Side-chain replacements in a nanobody designed against ribosomal protein S13

The target is ribosomal protein S13 from Bacteroidota.

Target sequence: MSLRRIILSIKDIQRLTGRSERQSRRILVAVRKKLGKQPRQPVSIQEYCRYTGLHEEDVARYLGIYE

Starting nanobody, numbered sequentially along the chain: QVQLVESGGGPVEAGGSLRLSCAASGRTFMITTMAWFRQAPGKEREFLSVLRWSSGRTSIADSVKGRFTMSRDPAKITVYLQMNGLKPEDTAVYYCAADTGGFNEFESSDSVYGDWGQGTQVTVSS

Predicted complex (target, then binder):
């Protein structure tokens, strides 16, 4: 599987979850914390899927980032 | 979003059993956890159990541990609450809830869950 884009954005989280920008920003902060990352460090789609247990193919298809 | 439909509620005598079902539809690939809550009239909503979808692992509230168990059918995208040894104090509306794309494994707070069913009434007579 090949992705056109690797880094998860707040907009991606909004599309995936249906939550507000503010709530989506909180989700990204929490994901970084769980992954042991520093504030503002990038989170990959793969890392997000590993953390959440979601299937990378489903997430990538929904976000339209397949290559 | 995810649509949730609970079923299986109804009247039951004390000491009896019921199995509640919650079927999910919509963006079900995004479900990370599913949970059961209940609310008796005039009371706060009470957490009962949560299931992490990726593993099938569950956590059960101490107040119902040993009497209630949670399970799933992944083919039907459905969770169940098996309720045994029912008491009049179990009378409540039972709600199914889902978190999508979330970050907590066994969260008991109702504010985490973004999708909720309409609820199913359970009435336990003495």

All structures and binding effects described here come from computation, not from experiment.

The first trial makes R52Y+V112Y in the nanobody. R52, in CDR2, hydrogen-bonds to the backbone of target Y51 and T52, while the backbone of V112, in CDR3, bonds to target R19. The pair is predicted to diminish binding, and the starting design remains the running best. The variant cannot be placed reliably on the target, so neither tyrosine can be singled out.

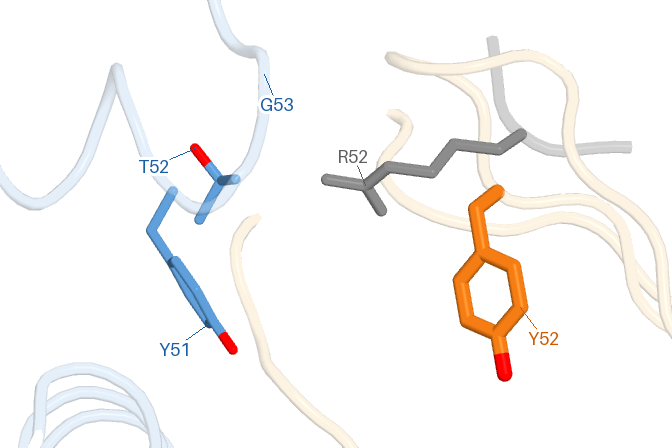
R52Y near target Y51, T52 and G53, with the old side chain gray, the new one orange and target residues blue. Only one of the repeated predictions is pictured each time, with dashes for its possible hydrogen bonds; the discussion ignores those that don't recur across predictions.

The second trial is F29I+G101A. F29, in CDR1, rests against target D58 and Y62, and G101, in CDR3, makes a backbone hydrogen bond to target Y48. Predicted binding is reduced, and no dependable binding mode emerges. Isoleucine may cover less surface than the ring, or alanine may crowd a close backbone approach.

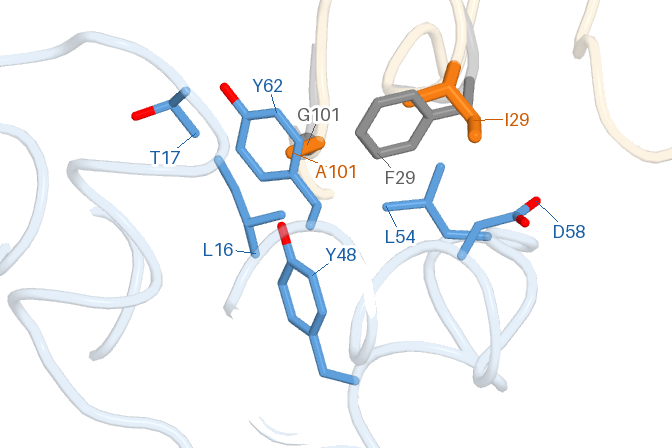
F29I+G101A with target L16, Y48, D58 and Y62.

The third trial, M30I, changes a CDR1 residue lying against target L16 and L54. It is predicted to boost binding and becomes the running best. I30 keeps only the L16 contact, and nanobody F103 no longer packs against target Y51. The contacts do not explain the gain, though a stiffer hydrophobic side chain may cost less to immobilize.

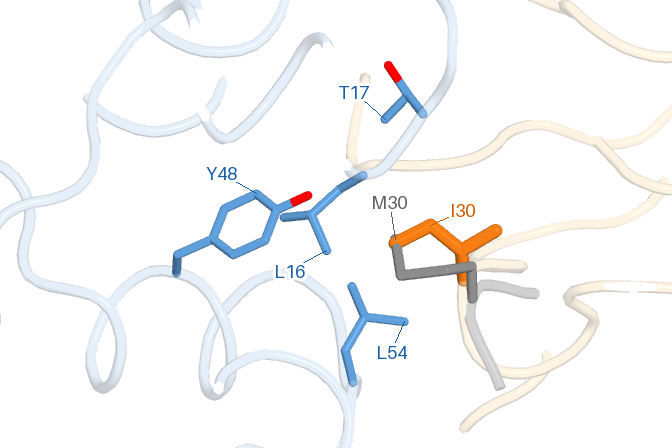
M30I with target L16 and L54.

In the fourth trial, R52L+F103M, the replaced arginine has by now no consistent target partner, while F103, in CDR3, touches target R26 and I27 and bonds through its backbone to Y51. Predicted binding is essentially unchanged, and the pair is not kept. L52 also finds no partner, M103 settles against target A30 and Y51, and the bond from nanobody V112 to target R19 disappears. Gains and losses may cancel.

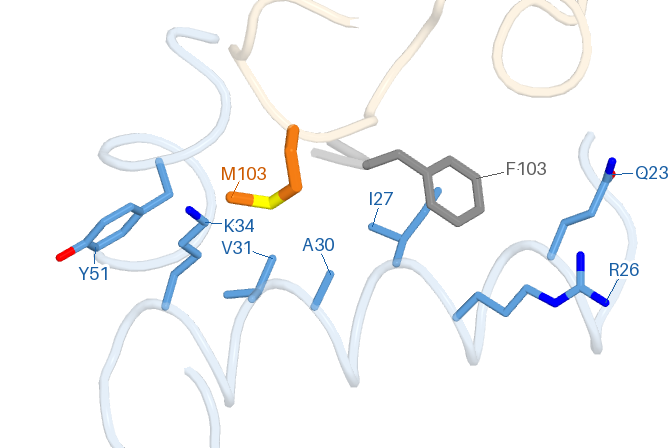
F103M with target R26, I27, A30 and Y51.

The fifth trial combines F29V+R52K. F29 now touches target L16, D58 and Y62, and R52 still lacks a regular contact. Predicted binding is sharply reduced, with no trustworthy complex. Shrinking the well-packed ring seems the likelier cause, although the replacements are not separated.

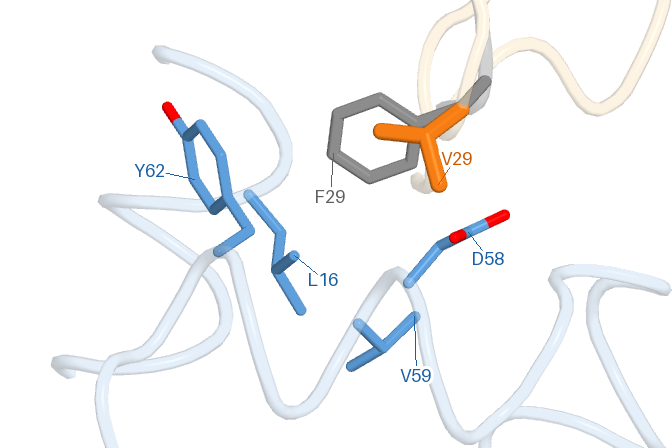
F29V with target L16, D58, V59 and Y62.

The sixth trial makes G102N+V112P in CDR3, where G102 only grazes target I27, Y51 and T52, and the V112 backbone bonds to target R19. Together they are predicted to diminish binding greatly. The nanobody's position becomes uncertain. Proline restricts the backbone and removes its amide hydrogen, which could disturb the loop near R19.

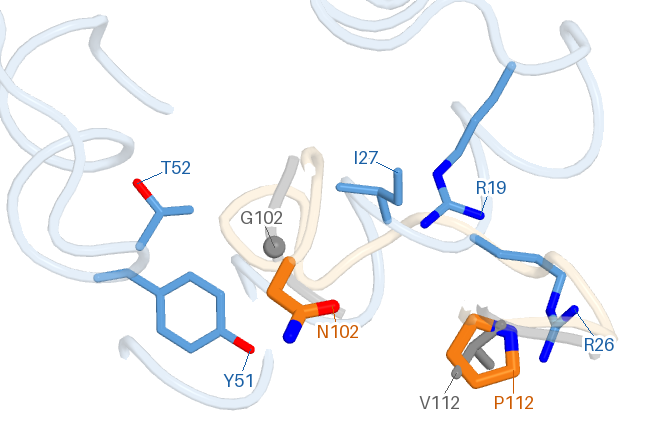
G102N+V112P laid onto the earlier design's pose, with target R19, I27, Y51 and T52.

The seventh trial, G102L+F103Y, replaces the same glycine and the neighboring ring that touches target R26 and I27. Predicted binding is much reduced, and again no reliable arrangement is found. The added bulk, or the tyrosine hydroxyl, may fit poorly against this largely hydrophobic surface.

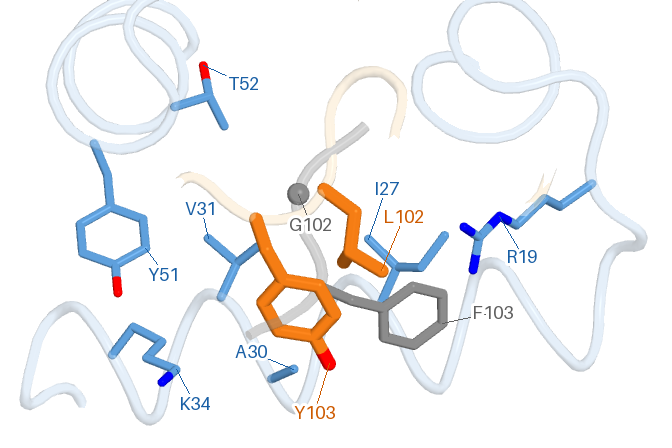
G102L+F103Y with target I27, A30, Y51 and T52.

The eighth trial is F29W+F103I. The first ring sits on target L16, D58 and Y62, the second on target R26 and I27. Predicted binding is improved, and both replacements enter the running best. W29 contacts target D58, V59 and Y62, and I103 meets target A30, V31 and K34, although nanobody T32 loses touch with target T52. The broader indole and the compact isoleucine may each suit their helical surfaces better, but this trial cannot divide the credit.

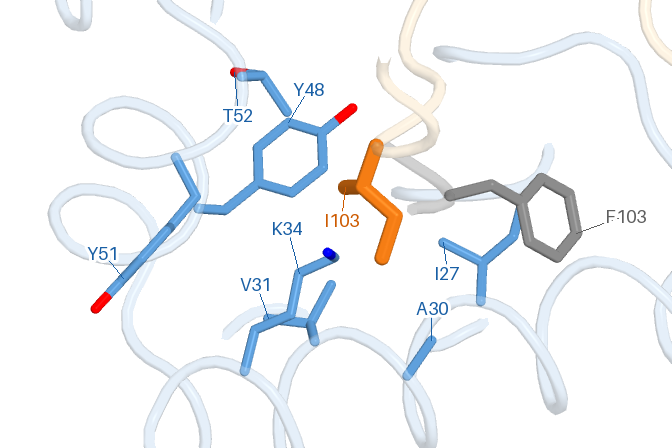
F103I with target I27, A30, V31 and K34.

The ninth trial, I103M, replaces the side chain on target A30, V31 and K34. It leaves predicted binding about the same, so isoleucine stays. M103 contacts target I27, A30 and Y51, with a backbone bond to Y51. Nanobody N104 gains bonds to the backbone of target Y51 and T52, while nanobody R52 loses its bond to Y51. The site apparently accepts either hydrophobic side chain.

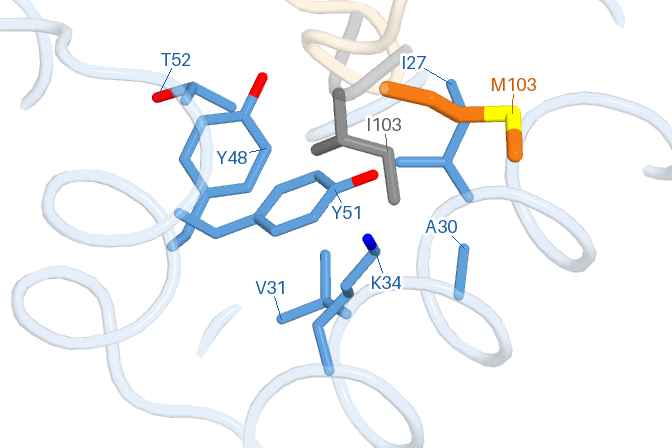
I103M with target I27, A30, V31 and Y51.

In the tenth trial, W29D exchanges the indole lying on target D58, V59 and Y62 for aspartate. This is predicted to diminish binding. D29 touches only target D58, bringing two negative charges together. Repulsion and lost hydrophobic cover probably outweigh new contacts elsewhere, such as nanobody I30 with target Y62.

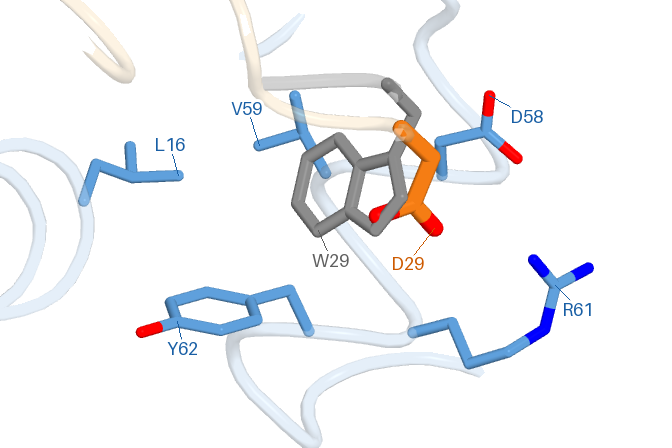
W29D with target D58, V59 and Y62.

The eleventh trial, W29F+R52L, changes that same tryptophan and an arginine now bonded to the backbone of target Y51. Predicted binding is reduced. F29 keeps target D58 and Y62 but misses V59, L52 has no lasting partner, and nanobody I103 leaves target V31 and K34. The smaller ring, the missing hydrogen bond or both may be responsible.

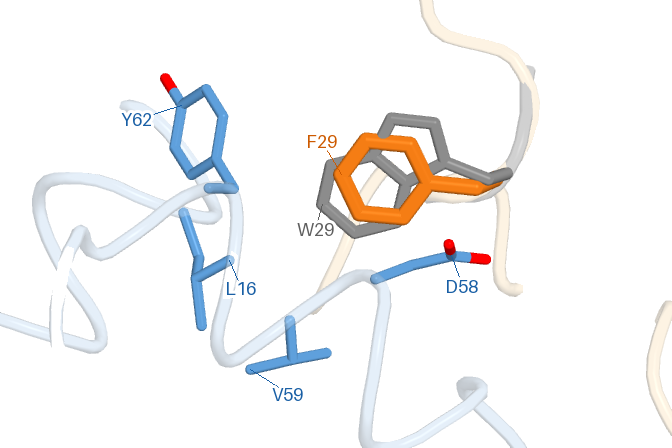
W29F with target D58, V59 and Y62.

The twelfth trial makes T100W at a CDR3 position that just brushes target L16 and T17. The replacement is predicted to diminish binding. W100 packs against target T17 and makes a backbone bond to R19, but nanobody V112 loses its own bond to R19, and I103 gains target I27 while losing K34. The large ring may rearrange the loop at a net cost.

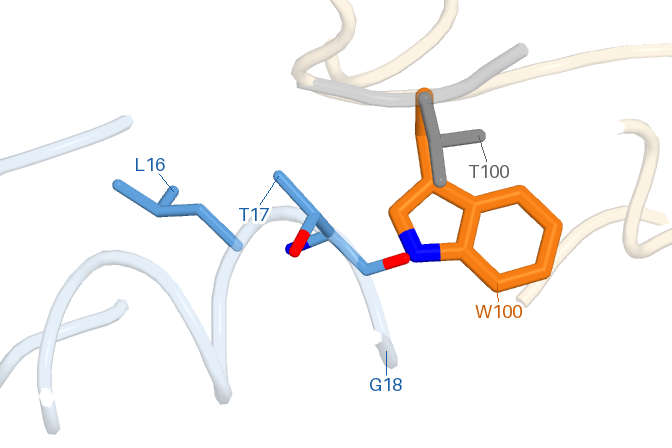
T100W with target L16, T17 and G18.

The thirteenth trial is I30F+T100R. I30 rests on target L16, and T100 lies loosely beside target L16 and T17. Predicted binding is severely reduced, and no credible complex forms in the model. Both side chains grow, so crowding is plausible, as is repulsion between the new arginine and target R19.

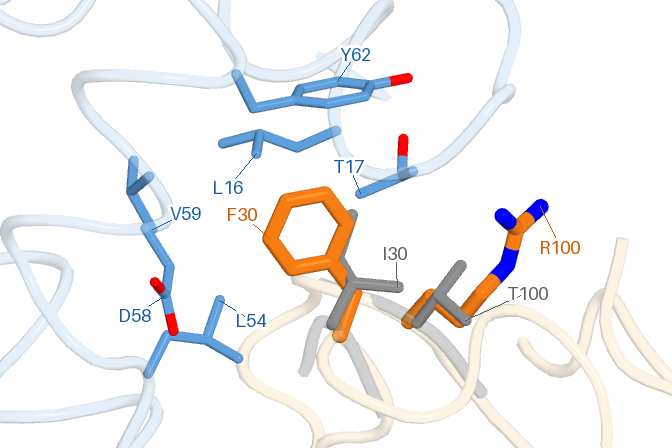
I30F+T100R with target L16, T17 and L54.

The fourteenth trial makes R27Q+I30T in CDR1, where R27 lies against target Y62 and I30 against target L16. The combination is predicted to diminish binding. Q27 scarcely reaches Y62, and T30 leaves L16 for a glancing contact with target L54. The shorter side chains probably bury less hydrophobic surface.

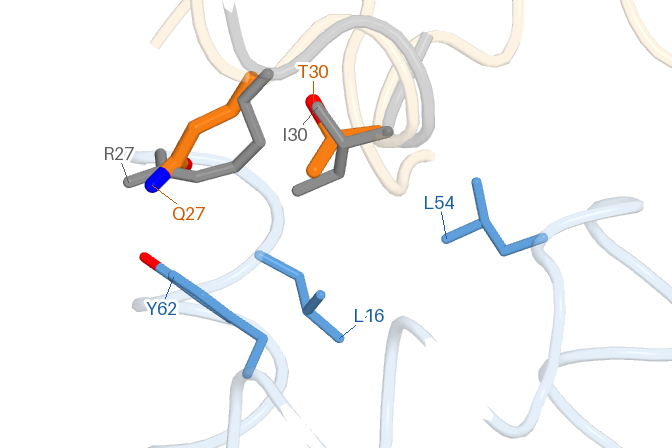
R27Q+I30T with target L16, L54 and Y62.

The fifteenth trial is G102N+V112E. G102 now skims target T17 and T52, and V112 engages target R19 through its backbone. The pair is predicted to boost binding greatly and becomes the running best. N102 packs against target I27, while E112 keeps the backbone bond and adds a salt bridge to R19. Nanobody R27 and R52 also gain bonds to the backbone of target L16 and T52, respectively. Charge pairing is an attractive explanation, though neither replacement is tested alone. Since G102N also appears in the sixth trial, the loss there more likely reflects the proline.

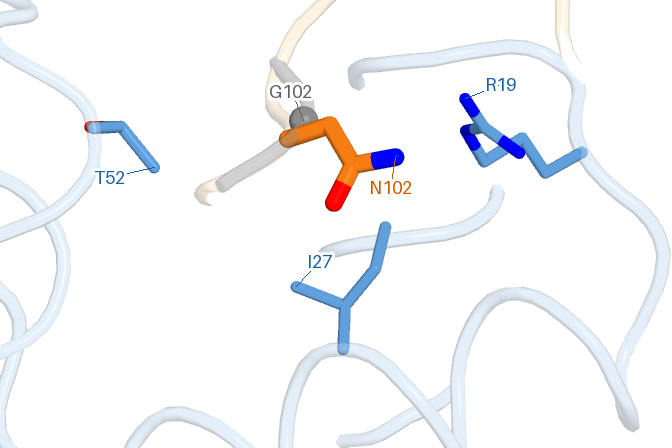
G102N with target R19, I27 and T52.

In the sixteenth trial, W29L+E112D, the tryptophan being replaced spans target L16, D58, V59 and Y62, and the glutamate pairs with target R19. Predicted binding is drastically reduced. L29 touches only D58, D112 keeps the backbone bond but not the salt bridge, and nanobody R27 loses its bond to target L16. Leucine seems too small for the patch and aspartate too short for the charge pair, though their shares are unknown.

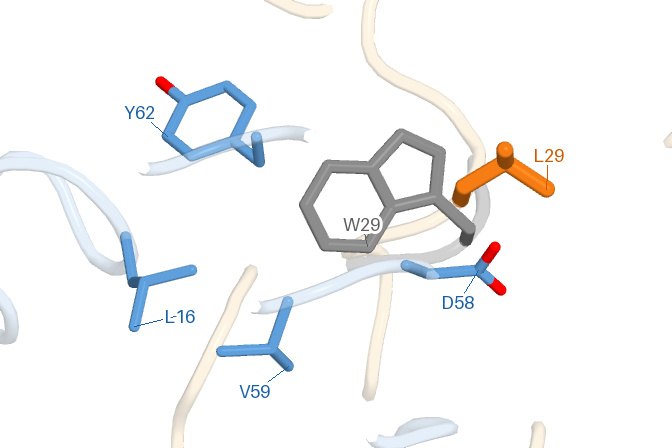
W29L with target L16, D58, V59 and Y62.

The seventeenth trial makes D99Y+I103F in CDR3. D99 forms a salt bridge with target R19, and I103 now nestles against target A30, V31, Y51 and T52. The pair is predicted to diminish binding steeply, and the nanobody's placement is unresolved. Losing the acid is a plausible cause. Phenylalanine occupies position 103 in earlier well-defined complexes, but may fit less well beside N102.

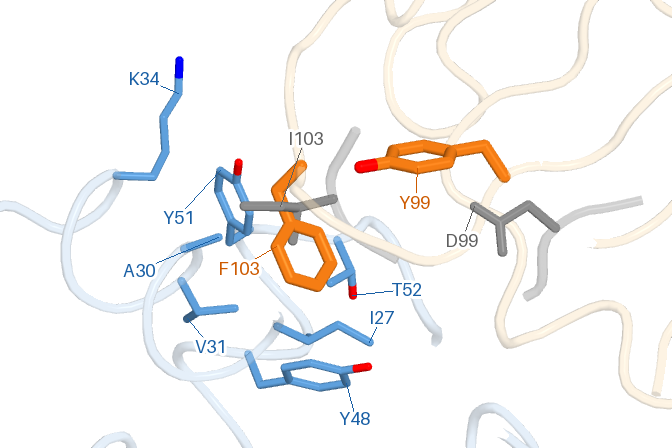
D99Y+I103F, with target A30, V31, Y51 and T52.

The eighteenth trial, I30M+I103L, replaces the isoleucine on target L16 and the one on target A30, V31, Y51 and T52. Predicted binding is far lower, with no convincing bound arrangement. Returning to methionine reverses the favorable third trial, and leucine branches differently from isoleucine, but the contacts cannot explain so large a loss from such conservative changes.

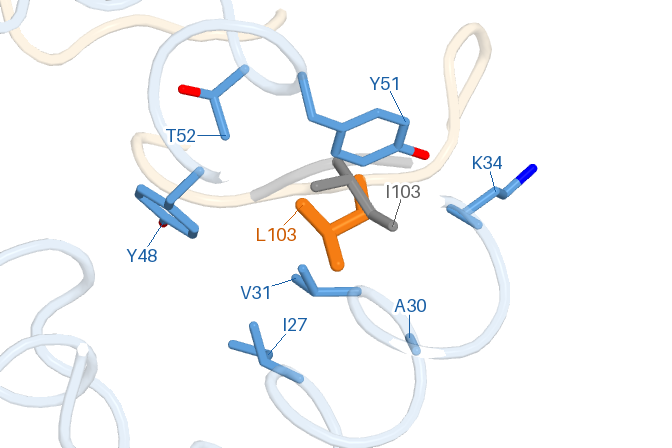
I103L with target A30, V31, Y51 and T52.

The best design overall comes from the fifteenth trial and carries F29W+M30I+G102N+F103I+V112E. Its predicted binding is greatly improved over the start, and its interface is modelled with confidence.

Final sequence: QVQLVESGGGPVEAGGSLRLSCAASGRTWIITTMAWFRQAPGKEREFLSVLRWSSGRTSIADSVKGRFTMSRDPAKITVYLQMNGLKPEDTAVYYCAADTGNINEFESSDSEYGDWGQGTQVTVSS

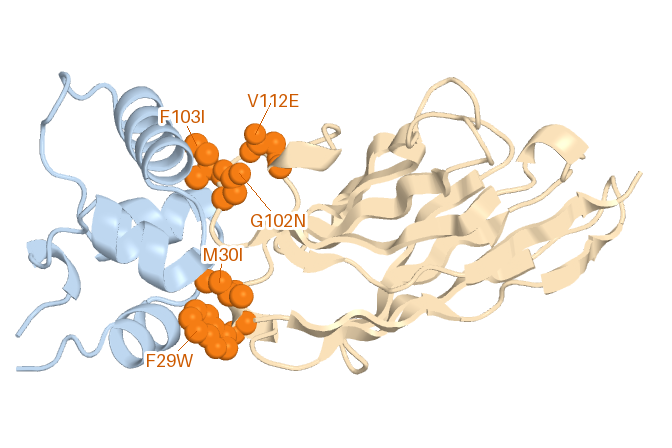
The final complex, with the target pale blue, the nanobody pale orange and the side chains that differ from the start as orange spheres.

The predictions favor a nanobody that covers two hydrophobic patches and offers negative charge to target R19. In CDR1, they favor a broad aromatic, W29, over target L16, D58, V59 and Y62, with I30 on L16 and the long R27 along Y62. In CDR3, they favor isoleucine at 103 against target A30, V31, Y51 and T52, with methionine comparable where tested alone, and N102 beside target I27. The acids D99 and E112 both pair with R19, while G101 bonds to target Y48 and R52 to the backbone of target Y51 and T52. The predictions disfavor a smaller or acidic residue at 29 and a bulky one at 100. On the weaker evidence of paired replacements, they also disfavor losing the acid at 99, an aromatic or polar residue at 30, and proline, tyrosine or the shorter aspartate at 112.